The starting design was a 94-residue minibinder that lay against its target, the sulfurtransferase complex subunit TusB from Gammaproteobacteria, with one strand paired to a target strand and two helices making further contacts.

Target sequence: MVLHHLYGQQQLADCLALVGANDTLLIMDAGLLEVAGDALSALPCAVMLLNDTEFYGTDHSGPPVIDTSGWLELVCQHPHSMSWT

Starting design: NRLELLLKRKNAVIINFDEDSVSITLFDGGNIYSYYLNLDPSLEELEKFIEEIEEQIESFDEEIKKVLLRHLKIIREVVPKKIKKRKEKAKKKQ

Predicted starting complex, target first:
């Protein structure tokens, strides 16, 4: 079980190709949702968005949004974490 | 293979939170930097680990710097929680 942190778009394709069904993908910036587009909905794993500063109203069209406490819990639940820039 | 492709990338941050350790491996401009902390440190050792990385942080690419800053914030909170849970498990075995 790996917690993948997606920070940027340069490694996006490699990240999406490597995630497994028992992993979790955490999107670190809302702007990446537009970059990844429909590719996120095809993933075999859970996908979440981190919003650790402010609530930016969503229409529930994207992944579930978590805060810093949710991020800490994910890190504690996964034995390995990876970052993708 | 996939591992070789990951190692050849220009910039990467790999962070492992194992039961007994935290490790950070950075690929920045073709260089590899490694940092390691046992999860039975004093609070002083945890702060020195973080300070060592922060002293070098301005020398890394902006992308790597942003990732490190976010994860150092998490490391400050996760490491004490894992130490506390480990001590609680040890008490229950006694």
């Amino acid at each position: 079980m790996v917690l993948h942190h997606l920070y940027g778009q340069q490694q996006l394709a490699d990240c999406l190709a490597l995630v497994g069904a028992n992993d979790t993908l955490l999107i670190m910036d809302a702007g990446l949702l537009e970059v990844a587009g429909d590719a996120l909905s095809a993933l075999p794993c859970a996908v979440m968005l981190l919003n650790d500063t402010e609530f930016y109203g969503t229409d529930h069209s994207g992944p579930p949004v978590i805060d810093t406490s949710g991020w800490l819990e994910l890190v504690c639940q996964h034995p390995h974490s990876m970052s993708w820039t | 293979n996939r591992l070789e492709l990951l190692l050849k990338r220009k910039n990467a941050v790999i962070i492992n939170f194992d039961e007994d350790s935290v490790s950070i491996t950075l690929f920045d401009g073709g260089n590899i930097y490694s940092y390691y902390l046992n999860l039975d440190p004093s609070l002083e050792e945890l702060e020195k680990f973080i300070e060592e990385i922060e002293e070098q942080i301005e020398s890394f690419d902006e992308e790597i710097k942003k990732v490190l800053l976010r994860h150092l914030k998490i490391i400050r909170e996760v490491v004490p929680k894992k130490i506390k849970k480990r001590k609680e498990k040890a008490k229950k075995k006694q």

All structures here were modeled, and every verdict on binding was a prediction drawn from those models, not a measurement.

In the binder's first strand, V13 and I15 made backbone hydrogen bonds with target S83 and S81, N11 made one with target Q11, and F17 rested on target V75 and S81. Nearby, L6 of the first helix covered target M82 and W84, and loop residue R9 reached target Q11 and W84. Along the third helix, binder V67, R70 and H71 gathered around target Y7, with R70 forming a salt bridge to target D52. Binder I74, E77 and V78 continued over the helical patch of target W71, L72, V75 and C76.

Round 1 introduced R9I+A12M, and computed binding went up. In the binder's loop, isoleucine gave up arginine's hydrogen bond to target Q11 but stayed against W84. On the strand, A12 had only grazed target Q11, whereas methionine stretched across target M82, S83 and W84. Binder L5 also gained contact with target D14, while binder L6 and F17 lost target W84 and S81, respectively. Covering nonpolar surface with a flexible side chain probably helped, although neither mutation was tested alone. This variant became the working design, the base for further mutations until another surpassed it.

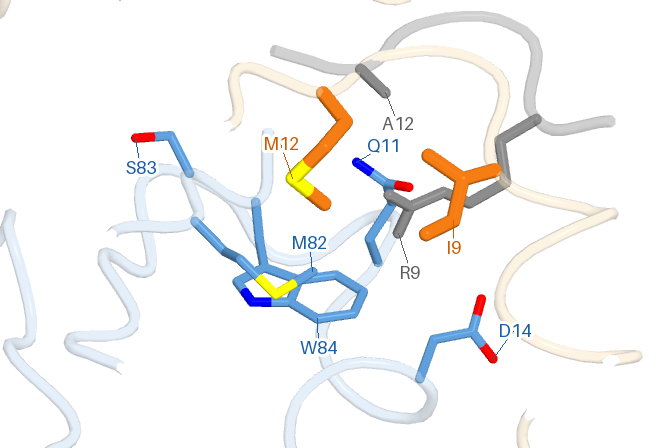
R9I+A12M near target Q11, M82, S83 and W84, with old side chains in gray, new ones in orange and target residues in blue. Only one of the repeated predictions is pictured each time, with dashes for its possible hydrogen bonds; some don't hold up in repeat predictions, and the text doesn't count them.

Round 2 tried K81R, which left predicted binding about the same. In the third helix, lysine had skimmed target L72 and C76, and arginine settled against C76. The closer contact, with the charge preserved, brought no evident benefit, and lysine stayed.

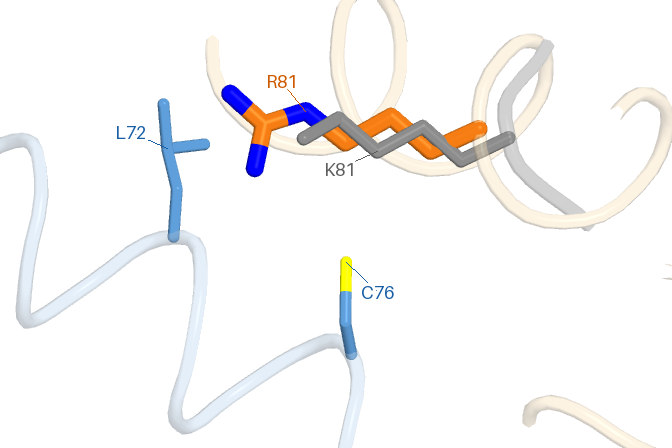
K81R beside target L72 and C76.

In round 3, N16Y+I74R gave a far poorer predicted binder. Strand residue N16 had hydrogen-bonded to target H80, and helix residue I74 had lain on target W71 and V75. The variant could not be placed reliably. Losing the bond, or pushing a charge onto a hydrophobic patch, could account for the result.

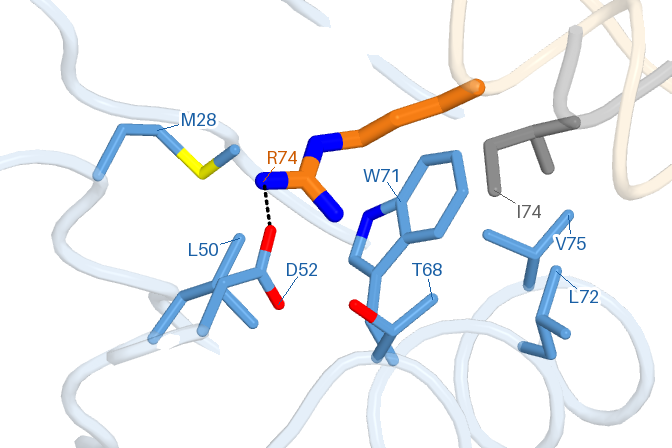
I74R among target residues including W71, L72 and V75.

With L5W+K81Y, round 4 came out behind in the prediction. Binder L5 had touched target D14 and L18; tryptophan kept L18 but traded D14 for M82 and W84. The new tyrosine leaned on target C76, and binder V67 lost target T85. Both rings found surface to cover, but apparently did not make up for what was displaced.

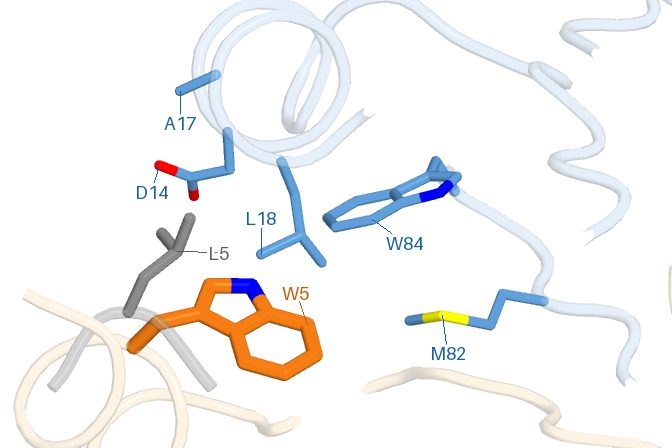
L5W with target D14, L18, M82 and W84.

The round 5 pair, R70Q+E77S, was predicted to bind worse. In the working design, R70 lay on target W71. Glutamine kept that contact and added packing and a hydrogen bond with target Y7, while serine, like glutamate before it, touched target L72. These contacts did not explain the decline, though removing charged, helix-favoring residues may have mattered.

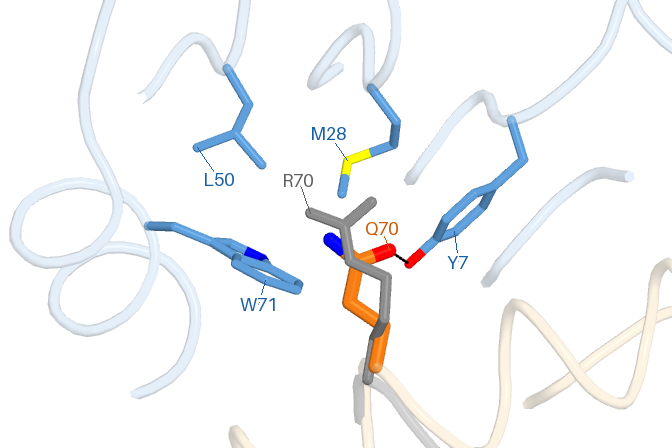
R70Q near target Y7 and W71.

Round 6 combined R2K+H71Y, and computed binding fell sharply. Binder R2 had hydrogen-bonded to the backbone of target L18, while binder H71 had sat against target H5 and bonded to Y7 and S83. No dependable arrangement emerged for the variant. Tyrosine may have been too long for that polar site, but the lysine could also have contributed.

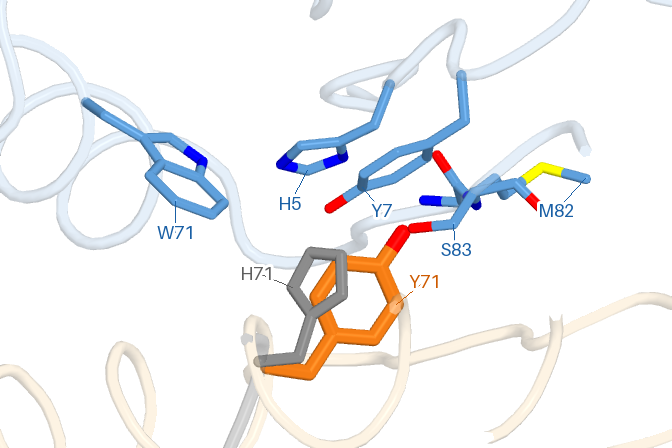
H71Y, laid onto the earlier design's pose, among target H5, Y7, W71 and S83.

I9L+I15R, in round 7, was predicted to destabilize the complex severely. Binder I9 had touched target W84, and binder I15 had paired with the backbone of target S81. The new binding mode was uncertain. Backbone pairing does not require a particular side chain, but a long, charged one may have been hard to accommodate where the strands met.

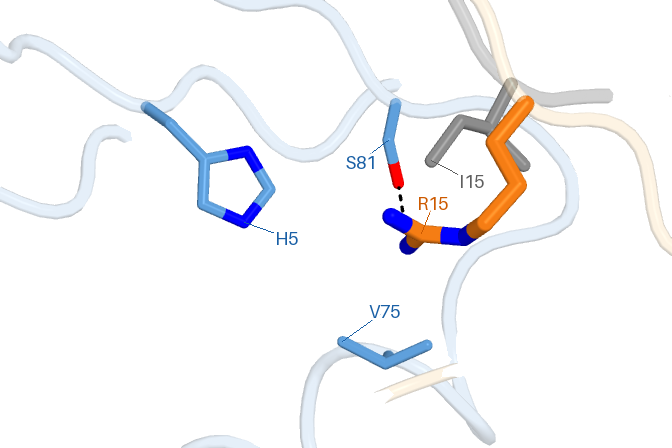
I15R near target H5, V75 and S81.

Round 8 brought N11Y+I14F and a poorer predicted binder. Tyrosine preserved the strand's backbone hydrogen bond to target Q11, and phenylalanine pressed on target M82, which isoleucine had only brushed. Binder V67, however, lost target T85. The added bulk on the strand may have disturbed the seating of the third helix.

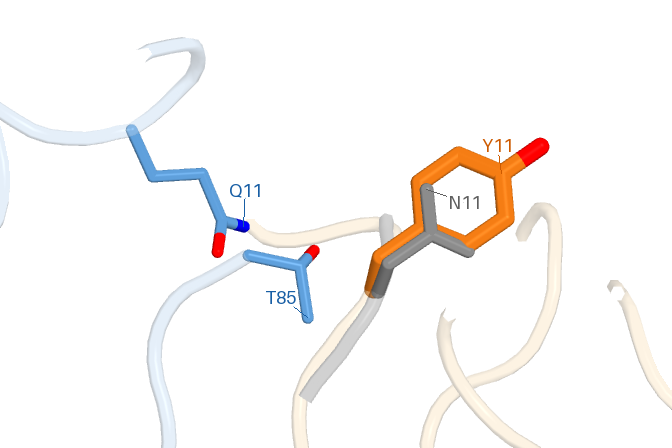
N11Y with target Q11 and T85.

Round 9 tested L6A+V78F, and computed binding went down. Binder L6 had rested on target L18, whereas alanine made no lasting contact. Binder V78 had met target V75 and C76, but phenylalanine kept only V75. The whole binder shifted, so that its D18 bonded to target H80 and its M12 came away from target M82, S83 and W84. Uncovering that surface was a plausible cost.

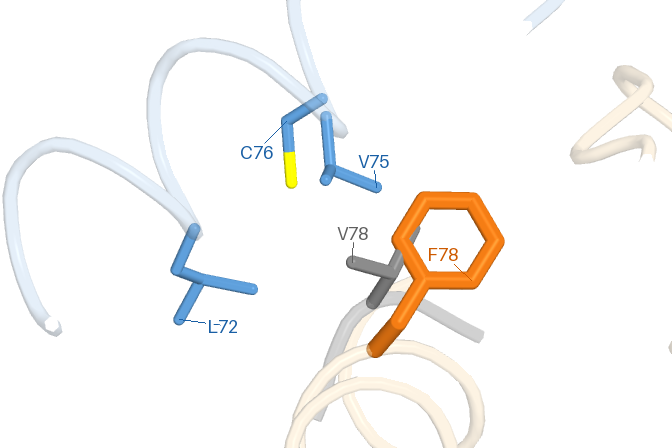
V78F facing target L72, V75 and C76.

In round 10, N16D+V67L came out far behind in the prediction. Binder N16 had bonded to target H80, and binder V67 had fitted against target Y7 and T85. Without a trustworthy model of the new complex, the effect of added charge on the strand could not be separated from that of a larger side chain on the helix.

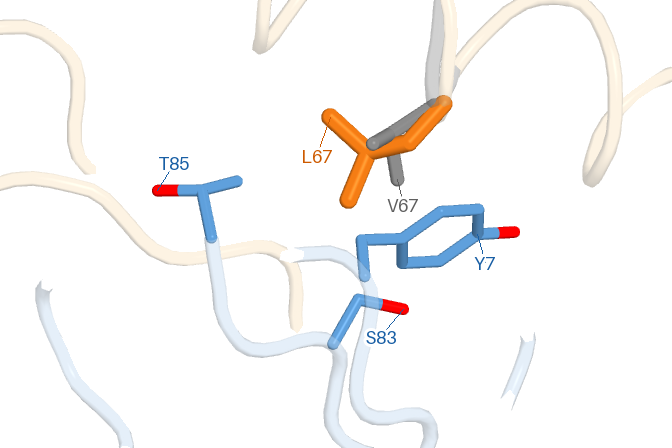
V67L near target Y7, S83 and T85.

Round 11 shortened two third-helix residues with I64V+V67A, and the variant was predicted to bind worse. Binder position 64 remained at the fringe of target T85. Alanine at 67 kept target Y7 but no longer reached T85, suggesting that valine's ability to span both was useful.

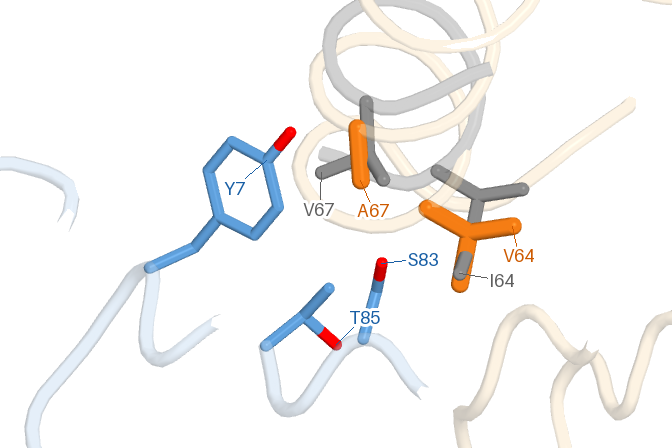
I64V+V67A beside target Y7, S83 and T85.

R2N+I74L made round 12 a much poorer predicted binder. Binder R2 had reached the backbone of target L18, and binder I74 had covered target W71 and V75; where the variant sat was unclear. Asparagine may have been too short for the former role, or leucine, though similarly hydrophobic, ill-shaped for the latter.

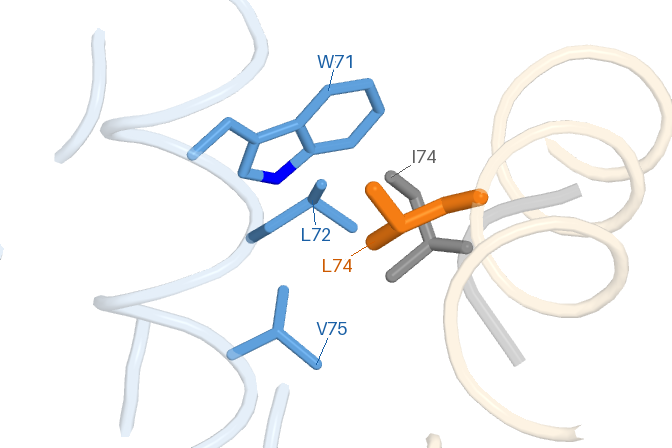
I74L facing target W71, L72 and V75.

Round 13 made the single mutation D18G, which lowered computed binding. Neither residue at this binder position held a stable contact with the target, so the interface offered no explanation. Glycine's flexibility may have loosened the pairing strand.

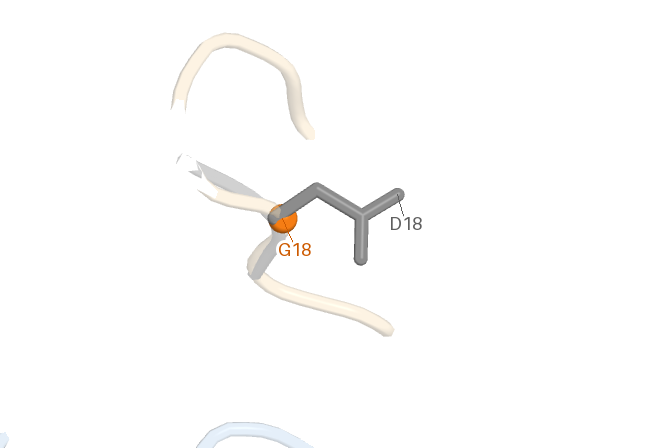
D18G, with no target residue close enough to be drawn.

In round 14, L5I was predicted to stabilize the complex. On the first helix, leucine had touched target D14 and L18. Isoleucine retained both and added target A17 and W84. Since nothing else was mutated, the gain belonged to this substitution, probably because branching nearer the backbone fitted the surface more snugly. Tryptophan had also reached W84, but had let go of D14. L5I joined R9I+A12M in the working design.

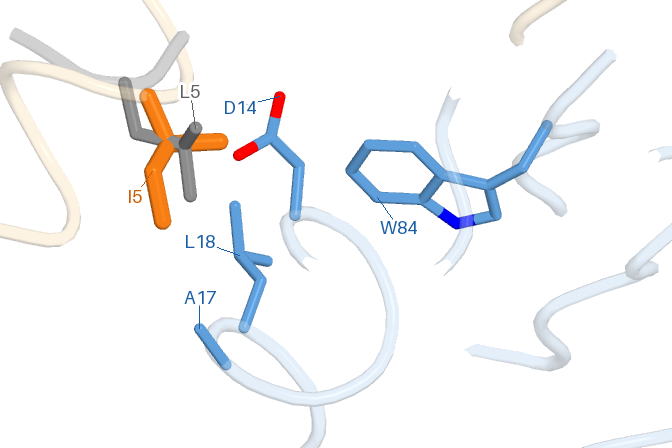
L5I with target D14, A17, L18 and W84.

Round 15 paired I15E+E77D, and computed binding dropped steeply. Binder I15 had paired with target S81 and binder E77 had leaned on target L72, but the variant found no convincing placement. Charges of both signs at position 15 had now accompanied large losses, hinting at a need for a nonpolar residue, although each came with a second mutation.

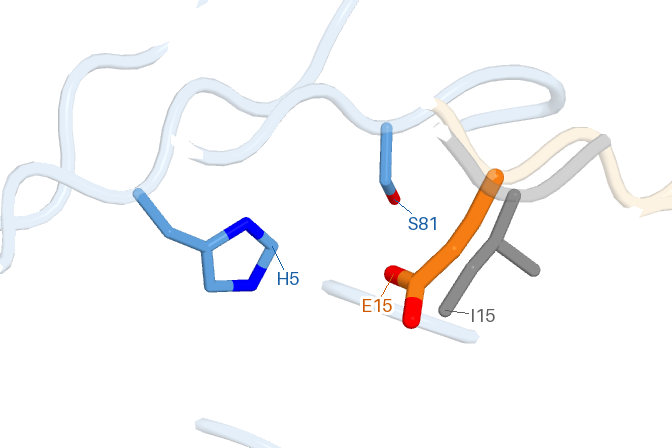
I15E near target H5 and S81.

With H71D+V78A, round 16 came out ahead in the prediction. Aspartate kept histidine's hydrogen bonds to target Y7 and S83, and lay against Y7 instead of H5. Binder V78 had contacted target C76, which alanine scarcely reached, but binder K81 and K82 now closed onto C76, with K82 bonding to its backbone. A carboxylate is a good acceptor for hydroxyl groups, and the smaller side chains may have let the helix settle closer. Their separate effects were unknown, and both entered the working design.

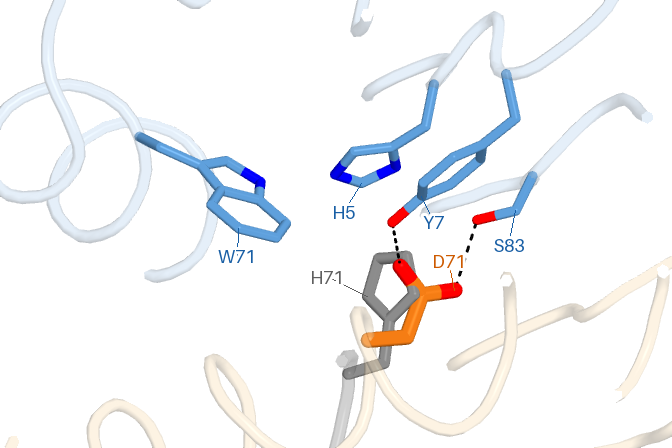
H71D among target H5, Y7, W71 and S83.

M12L+R70E, in round 17, was predicted to bind far worse. Leucine held only target W84, where methionine had also covered M82 and S83. Glutamate stayed on target Y7 but lost arginine's contact with W71 and its salt bridge to D52, which it would be expected to repel. New contacts from binder I9 to target W84 and binder I15 to target S81 did not compensate.

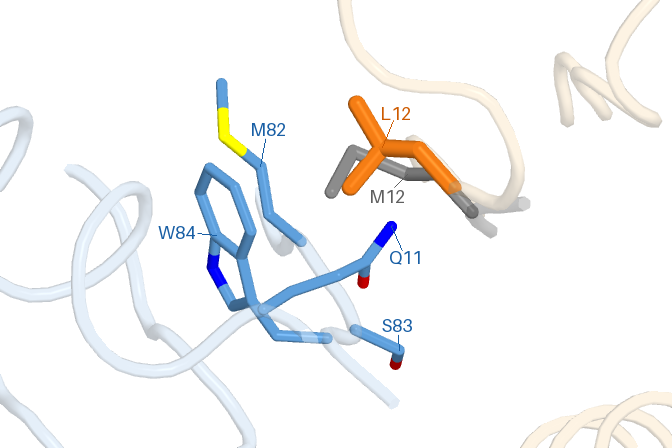
M12L beside target M82, S83 and W84.

Round 18 introduced K8R+V13L and fell far behind in the prediction. Binder K8 had had no regular partner, while arginine formed a salt bridge with target D14; leucine preserved the backbone pairing with target S83. Binder I9, I15 and I64 gained contacts, but F17 lost target V75 and R70 lost target Y7. The size of the drop was not obvious from these exchanges, though leucine generally suits a strand less well than valine.

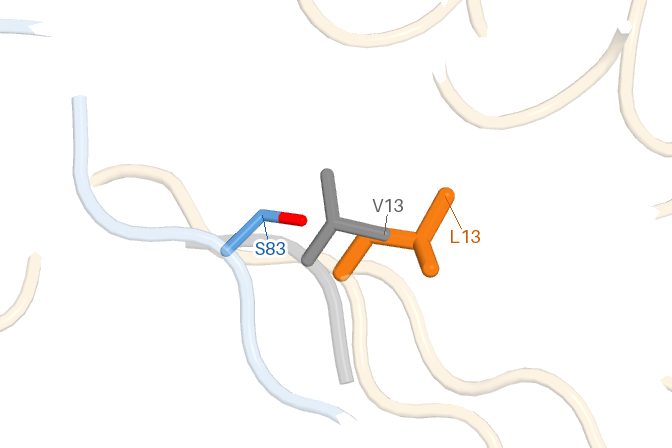
V13L next to target S83.

In round 19, N1S+N16F sent computed binding far down. Binder position 1 had no persistent target contact before or after. Phenylalanine lay against target H80 but could not reproduce asparagine's hydrogen bond, making it the likelier cause. A salt bridge from binder K8 to target D14 and added packing by binder I9 and I15 did not offset the loss.

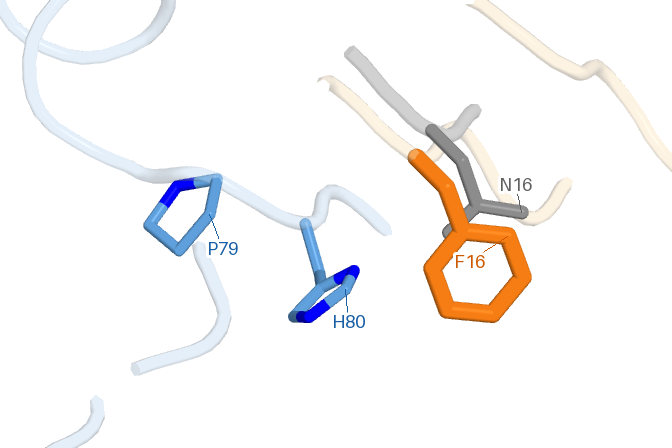
N16F beside target P79 and H80.

The best design overall was the working design from round 16, carrying L5I+R9I+A12M+H71D+V78A. It was a far better predicted binder than the start, with a confidently modeled interface.

Final design: NRLEILLKIKNMVIINFDEDSVSITLFDGGNIYSYYLNLDPSLEELEKFIEEIEEQIESFDEEIKKVLLRDLKIIREAVPKKIKKRKEKAKKKQ

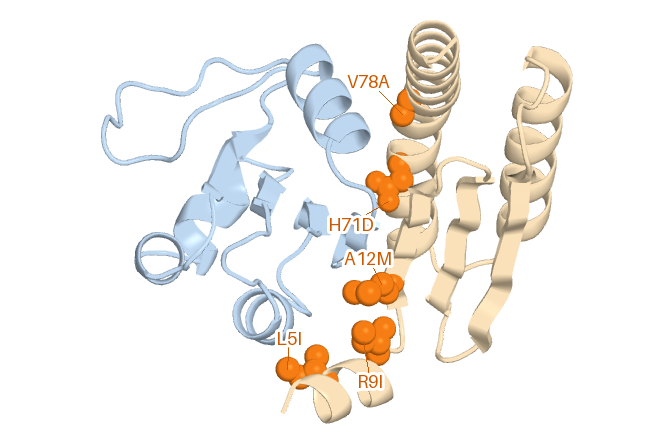
The final complex, with the target in pale blue, the binder in pale orange and side chains that differ from the start as orange spheres.

Taken together, the predictions favored a binder strand paired through V13, I15 and F17 to the backbones of target S83, S81 and P79. On that strand they favored a long, flexible nonpolar residue at 12, covering target M82 through W84, and asparagine at 16, bonding to target H80. In the first helix, isoleucine at 5, against target D14 and L18, was the only gain traced to a single mutation.

On the binder's third helix, the preferred set was valine at 67 spanning target Y7 and T85, arginine at 70 opposite target D52, a compact hydrogen-bond acceptor at 71 for target Y7 and S83, and isoleucine at 74 on target W71, L72 and V75. A small residue at 78 went with lysines 81 and 82 reaching target C76. With the caution that most mutations came in pairs, the predictions argued against charge at binder positions 15 and 74, charge reversal at 70, replacing N16, glycine at 18, and aromatic bulk at 5, 71 or 78 or added along the pairing strand.